Designing a nanobody against a polyhydroxyalkanoic acid system protein

The starting design is a 114-residue nanobody that rests mainly through its CDR2 loop on helices and a neighboring strand of the target, a polyhydroxyalkanoic acid system protein from Gammaproteobacteria. All structures and outcomes here are computed predictions, untested by experiment.

Target sequence: MFLATINIQRSHQLPLDEIKQKAEQLAQNLTQRIGGRYRWQGDTVHYTYTGVKARIDCGESDILIDINLSFLASVFRGTIEEEVRETLDKHLT

Starting nanobody: QVQLVESGGGLVQAGGSLRLSCAASGSISSDALAGWYRQAPGKQRELVAAILAVGFTYYADSVKGRFTLSRDNAKNTVYLQMNSLKPEDTAVYYCNVDEGVDYWGQGTQVTVSS

The two are predicted to dock like this:
């Protein structure tokens, strides 16, 4: 059961292949900082860790990030959101 | 299978300190969520402190600044250092480790006398 969510949308003007590389870098950063694993499904990355699930949808002009947190993990919502936004700012600018 | 054994509880006067230990009898993933809960008689179990990963630690407002959670992966042990104890900290303290399957200890009694 998910008790908290993080939803981030960012515009971009990168080719799809480049935004997918950035999405993978985000997933790798989450894995290195928190743990877990990720996999691709089409243009979407699915990240999974105990109590944390994330979906990164790569579009032609945007990137959508949805993170779902279990009750225990939800106490870290603000910290996880800040980490993701900082990573996005670093790689999309 | 992992078994968790809490130790370090007991009777202490207000203002005193205790260090709780939670030792695991099996291998625990470094990715596991770990935490301490407490339950006073007639009350619901509440989360006291939790760690998601290095640098991702939570404390309940009622214990913030007084309690410190730490983890020693080499010893498969999680600690709760409890300082400046108050009578309202009296409870059974439970260690919890979540790595997809929840593991719970049997609990250790902490009693703080005024």

Numbering runs sequentially along each chain, without an antibody numbering scheme. In CDR2, the binder's Leu52, Ala53, Phe56 and Tyr58 cover a largely hydrophobic patch formed by target Arg33, Ile34, Tyr49, Val75, Phe76 and Thr79. Binder Leu33, Leu47 and Ala50 meet target Leu72, while binder Asp31 and Leu52 form backbone hydrogen bonds with target Tyr49. Every replacement is in the binder, and each candidate is built on and compared with the best design so far.

Q: Alanine 53 to serine and tyrosine 58 to lysine both alter CDR2. Ala53 touches target Ile34, and Tyr58 lies against target Val75 and Phe76. Is predicted binding increased, decreased or unchanged?

A: Increased, and both replacements are carried forward. Ser53 adds a hydrogen bond to the backbone of target Ile34, while Lys58 keeps the tyrosine's contacts, probably through its hydrocarbon stem. The new bond may help, but neither replacement is tested alone.

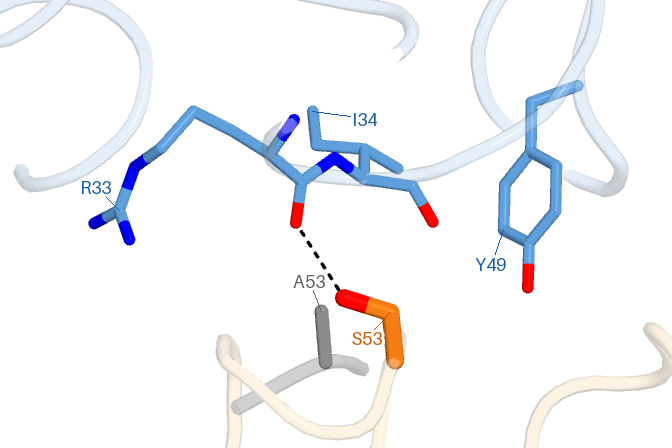
Alanine 53 to serine near target Arg33, Ile34 and Tyr49, with the old side chain gray, the new one orange and target residues blue. Throughout, dashed lines are the polar contacts of just the one model drawn; the text follows the consensus of the predictions, so the two can differ.

Q: Leucine 33 to isoleucine comes with serine 53 to tyrosine and phenylalanine 56 to proline. Leu33 contacts target Thr50, Leu72 and Ala73, Ser53 bonds to target Ile34, and Phe56 covers target Arg33, Ile34, Phe76 and Thr79. Is this candidate expected to bind worse?

A: Yes, far worse, and it has no reliable modelled position. Tyrosine may crowd position 53, and proline may distort CDR2.

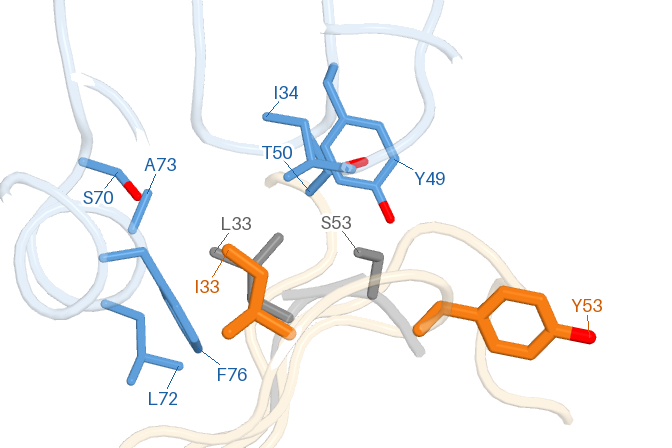
Leucine 33 to isoleucine and serine 53 to tyrosine, with target Ile34, Tyr49, Thr50 and Leu72.

Q: Serine 53 to lysine changes the partner of target Ile34, and glycine 55 to arginine changes a residue without lasting target contact. Does this candidate retain less predicted affinity?

A: Yes, much less, and its placement is uncertain. Two new positive charges near target Arg33 could be repelled.

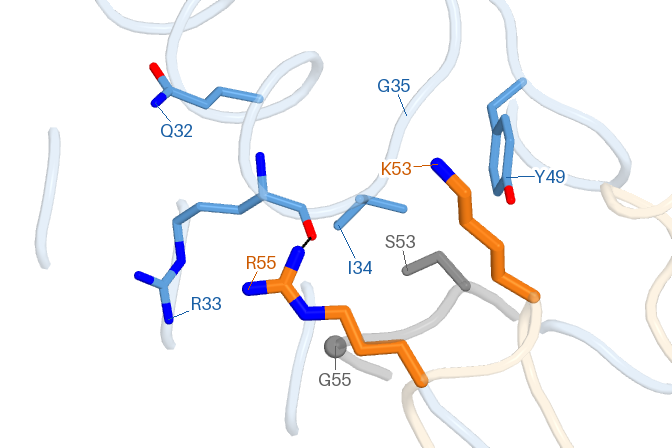
Serine 53 to lysine and glycine 55 to arginine, near target Arg33 and Ile34.

Q: Leucine 33 to isoleucine is combined with serine 53 to threonine and glutamate 99 to aspartate. Leu33 rests on target Leu72, Ser53 on target Ile34, and Glu99 only grazes target Thr50. Should this combination be avoided?

A: Yes, predicted binding drops, and no dependable arrangement emerges. The replacements are conservative, but isoleucine and threonine branch next to the backbone, which may not suit snug sites.

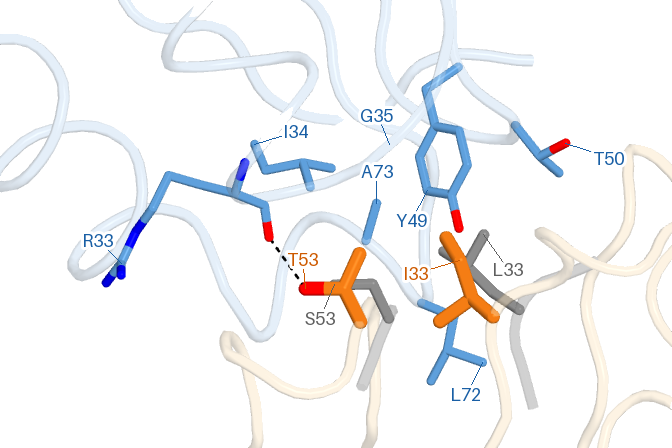
Leucine 33 to isoleucine and serine 53 to threonine, with target Ile34, Thr50 and Leu72.

Q: Consider serine 53 to alanine, phenylalanine 56 to tyrosine and threonine 57 to histidine. Ser53 bonds to target Ile34, Phe56 spans the hydrophobic patch, and Thr57 brushes target Phe76. Would these help or hurt the modelled interaction?

A: Neither, really, so the best design so far stays. Ala53 loses the hydrogen bond, Tyr56 keeps the ring's contacts and bonds to target Glu83, and His57 remains peripheral. The loss and gain may cancel.

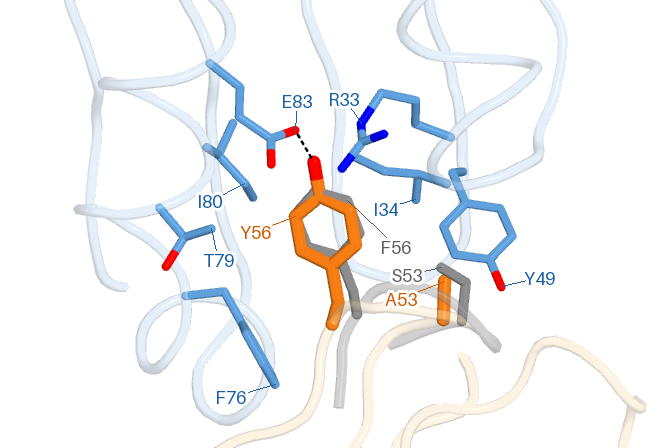
Phenylalanine 56 to tyrosine and serine 53 to alanine, with target Ile34, Phe76 and Glu83.

Q: Lys58 lies across target Val75 and Phe76, and Asp102 just reaches target Phe71. What do lysine 58 to phenylalanine and aspartate 102 to tryptophan do to the complex's predicted strength?

A: They weaken it, leaving its geometry uncertain. Aromatic rings might seem suited to these hydrophobic neighbors, and the contacts do not explain the loss.

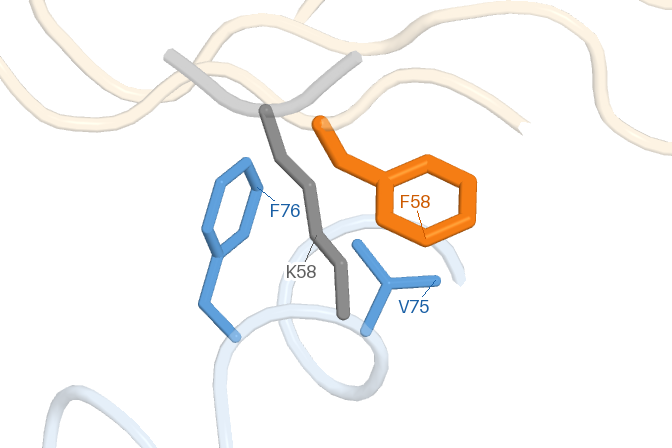
Lysine 58 to phenylalanine beside target Val75 and Phe76.

Q: Aspartate 31 to glycine joins leucine 33 to isoleucine and serine 53 to leucine. The old residues touch target Tyr49, Leu72 and Ile34, respectively. Does predicted binding increase, decrease or stay unchanged?

A: It decreases sharply, with no convincing fit. Glycine removes a contacting side chain, and leucine may be too large at position 53.

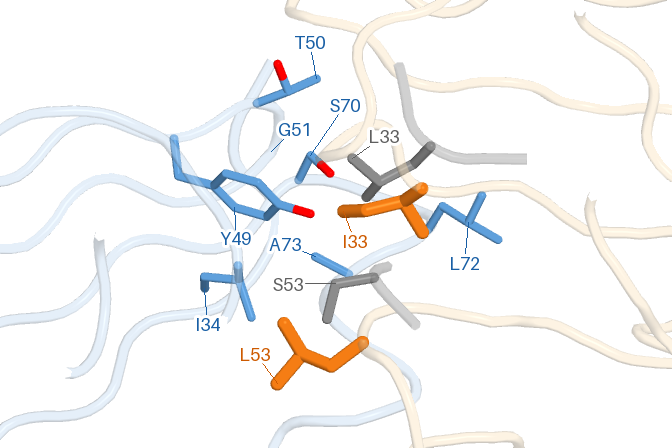
Leucine 33 to isoleucine and serine 53 to leucine, among target Ile34, Tyr49 and Leu72.

Q: Leu33 sits against target Thr50, Leu72 and Ala73, and Asp98 in CDR3 hydrogen-bonds to target Ser70. With leucine 33 to tyrosine and aspartate 98 to isoleucine, is binding expected to be worse?

A: Yes, far worse, and the binder cannot be placed reliably. Isoleucine cannot make aspartate's bond, and tyrosine may overfill the space at 33. Their effects cannot be separated here.

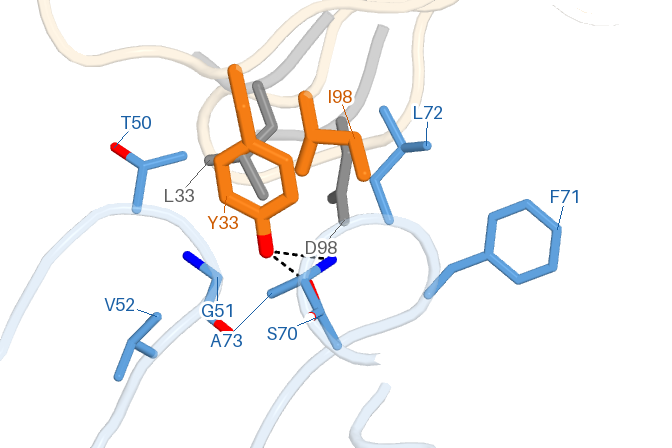
Leucine 33 to tyrosine and aspartate 98 to isoleucine, with target Thr50, Ser70 and Leu72.

Q: Aspartate 31 to asparagine and aspartate 98 to asparagine alter the residues meeting target Tyr49 and Ser70, respectively. Does the candidate retain less computed affinity?

A: Yes, it retains less, and its docking is doubtful. Asparagine keeps aspartate's shape, so charge or hydrogen-bonding pattern may matter at one or both sites.

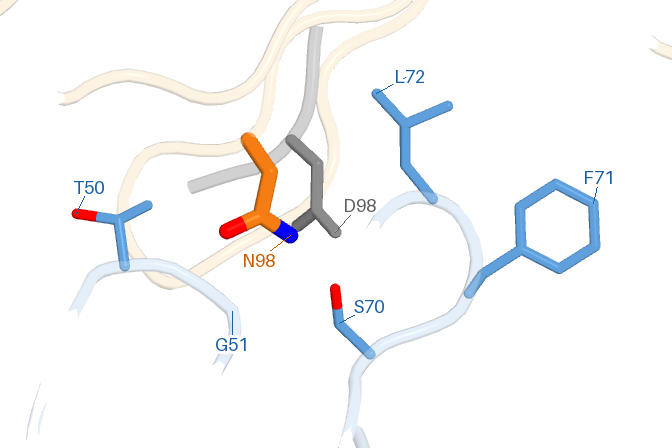
Aspartate 98 to asparagine near target Ser70, Phe71 and Leu72.

Q: Ala50 and Lys58 both touch target Phe76, and Lys58 also meets target Val75. Should alanine 50 to glycine with lysine 58 to tyrosine be avoided?

A: Yes, modelled binding falls, without a trustworthy structure. Glycine may leave a gap, and restoring tyrosine may undo part of the earlier gain.

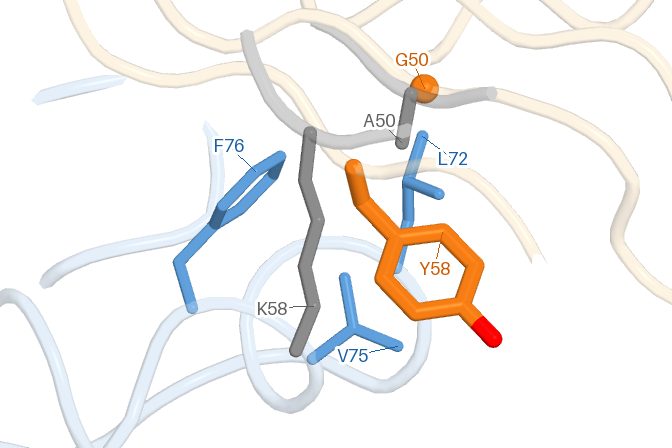
Lysine 58 to tyrosine and alanine 50 to glycine, by target Leu72, Val75 and Phe76.

Q: Leucine 33 to isoleucine and serine 53 to threonine return, now with phenylalanine 56 to isoleucine. The old residues contact target Leu72, Ile34 and Phe76, respectively. Would this help or hurt in the prediction?

A: Hurt, and the binder's position is unresolved. Ile33 and Thr53 also appear together in an earlier losing candidate, so the loss need not come from Ile56.

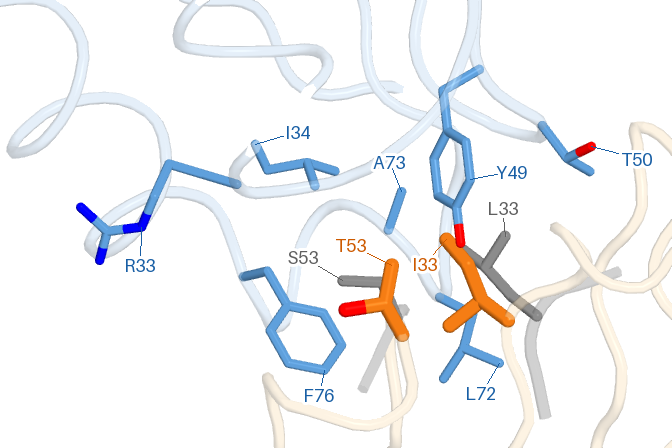
Leucine 33 to isoleucine and serine 53 to threonine, with target Ile34, Leu72 and Phe76.

Q: Asparagine 96 to proline, aspartate 98 to isoleucine and tyrosine 103 to arginine all change CDR3. Asn96 skims target Phe71 and Leu72, Asp98 bonds to target Ser70, and Tyr103 has no stable contact. What happens to the complex's predicted strength?

A: It rises, and all three are carried forward. Pro96 and Arg103 make no lasting contact, and Ile98 only brushes the target. Binder Leu52 gains target Ile80 and binder Glu99 settles against target Thr50, although binder Ser53 loses its hydrogen bond. The benefit may be indirect, through loop shape. Ile98 is evidently tolerated here, casting more suspicion on the earlier Tyr33.

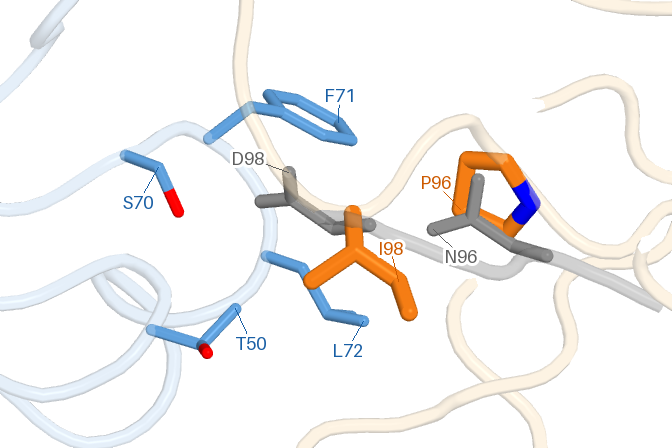
Aspartate 98 to isoleucine and asparagine 96 to proline, near target Thr50, Ser70, Phe71 and Leu72.

Q: Asp31 now lies against target Tyr49 and hydrogen-bonds to the side chain and backbone of target Thr50, while Ala34 grazes target Leu72. With aspartate 31 to glycine and alanine 34 to proline, is predicted binding increased, decreased or unchanged?

A: Greatly decreased. Gly31 keeps only a backbone bond to target Thr50, Pro34 loses contact, and packing on target Ile80, Thr50 and Phe71 is lost elsewhere. Removing aspartate's bonds probably costs something, and proline may also distort the binder.

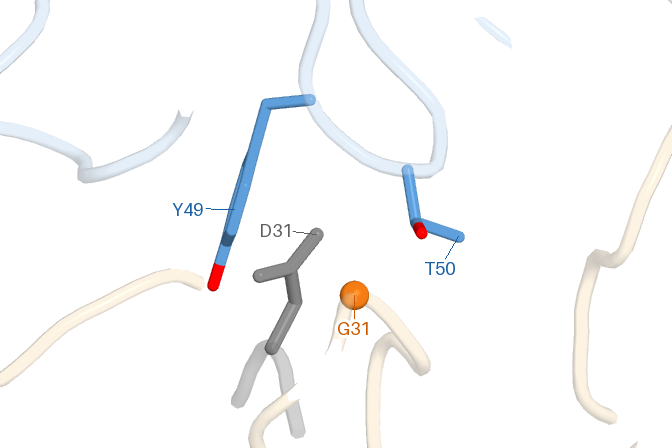
Aspartate 31 to glycine beside target Tyr49 and Thr50.

Q: Take glycine 55 to aspartate, phenylalanine 56 to isoleucine and isoleucine 98 to aspartate. Gly55 has no regular partner, Phe56 covers target Arg33, Phe76 and Thr79, and Ile98 lightly touches target Thr50, Ser70 and Leu72. Is this candidate expected to bind worse?

A: No, far better, and it becomes the best design so far. Asp98 hydrogen-bonds to target Ser70 and the backbone of target Leu72, and also packs against that leucine. Ile56 keeps target Arg33 and Phe76, while binder Glu99 loses its packing on target Thr50. Asp55 makes no steady contact, though its charge may complement target Arg33. The Asp98 bonds are a plausible contributor, but nothing isolates them.

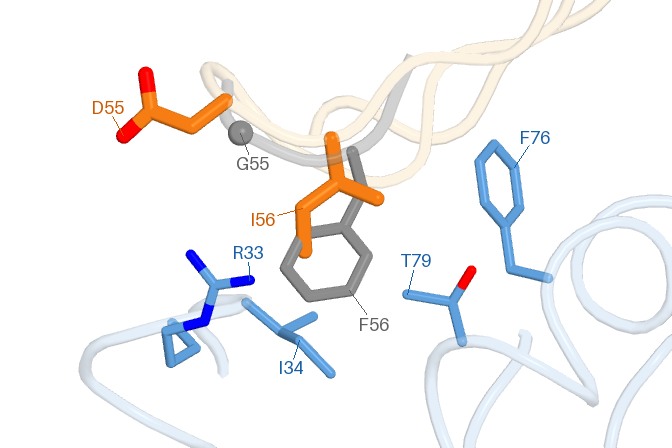
Phenylalanine 56 to isoleucine and glycine 55 to aspartate, with target Arg33, Ile34, Phe76 and Thr79.

Q: Alanine 34 to glycine accompanies alanine 50 to aspartate and serine 53 to isoleucine. Ala34 brushes target Leu72, Ala50 meets target Phe76, and Ser53 touches target Ile34 and now bonds to the backbone of target Arg33. Does this candidate retain less predicted affinity?

A: Yes, far less, with no credible placement. Aspartate may bury a charge against target Phe76, and isoleucine may crowd position 53.

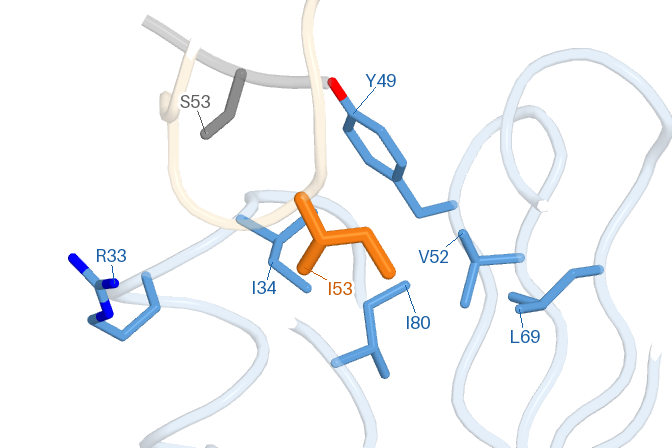
Serine 53 to isoleucine, laid onto the earlier design's pose, near target Arg33, Ile34 and Tyr49.

Q: Leu33 contacts target Thr50, Leu72 and Ala73, Ile56 contacts target Arg33 and Phe76, and Asp98 bonds to target Ser70 and Leu72. Should leucine 33 to alanine, isoleucine 56 to valine and aspartate 98 to asparagine be avoided?

A: As a set, yes, since computed binding drops. Val56 keeps its partners, but Ala33 reaches only target Leu72 and Asn98 disengages. Binder Ser29 and Asp31 lose their bonds to target Thr50, although Asp31 gains a backbone bond to target Tyr49. The changes at 33 and 98 are the likelier causes.

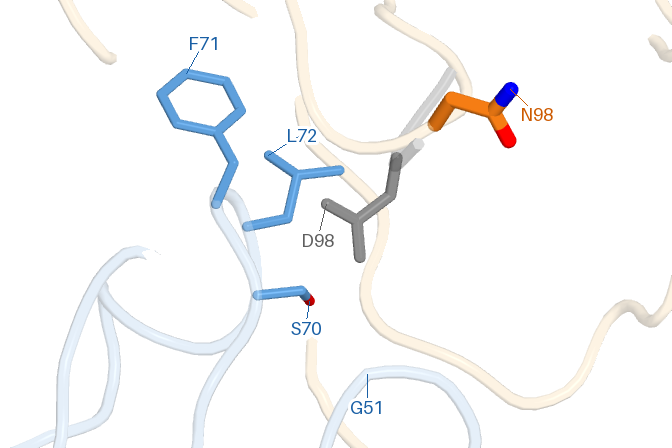
Aspartate 98 to asparagine, with target Gly51, Ser70, Phe71 and Leu72.

The best design overall differs from the start by Ser53, Asp55, Ile56, Lys58, Pro96 and Arg103, with Asp98 restored. It is predicted to bind far better than the start, through a confidently modelled interface.

Final nanobody: QVQLVESGGGLVQAGGSLRLSCAASGSISSDALAGWYRQAPGKQRELVAAILSVDITKYADSVKGRFTLSRDNAKNTVYLQMNSLKPEDTAVYYCPVDEGVDRWGQGTQVTVSS

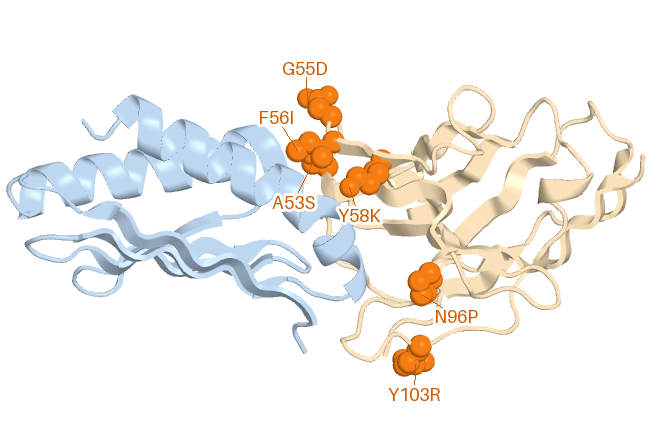
The final complex, with the target pale blue, the binder pale orange and side chains differing from the start as orange spheres.

The predictions favor hydrophobic packing edged by hydrogen bonds. Binder Leu52 covers target Ile34, Tyr49, Phe76 and Ile80, and binder Leu33 fits target Thr50, Leu72 and Ala73. Binder Ala50, Lys58 and a hydrophobic or aromatic residue at 56 surround target Phe76, while binder Tyr37, Asp102 and Trp104 meet target Phe71. Hydrogen bonds run from binder Ser29 and Asp31 to target Thr50, from binder Asp98 to target Ser70 and Leu72, and from binder Ser53 and Lys58 to the target backbone.

Since replacements always come in groups, the cautions are inferences. The predictions favor keeping Leu33 and Asp31, a small residue at 50, serine or alanine at 53, and aspartate over asparagine at 98. They disfavor bulky or branched side chains at 53, charge at 50, proline at 34 or 56, and added positive charge near target Arg33.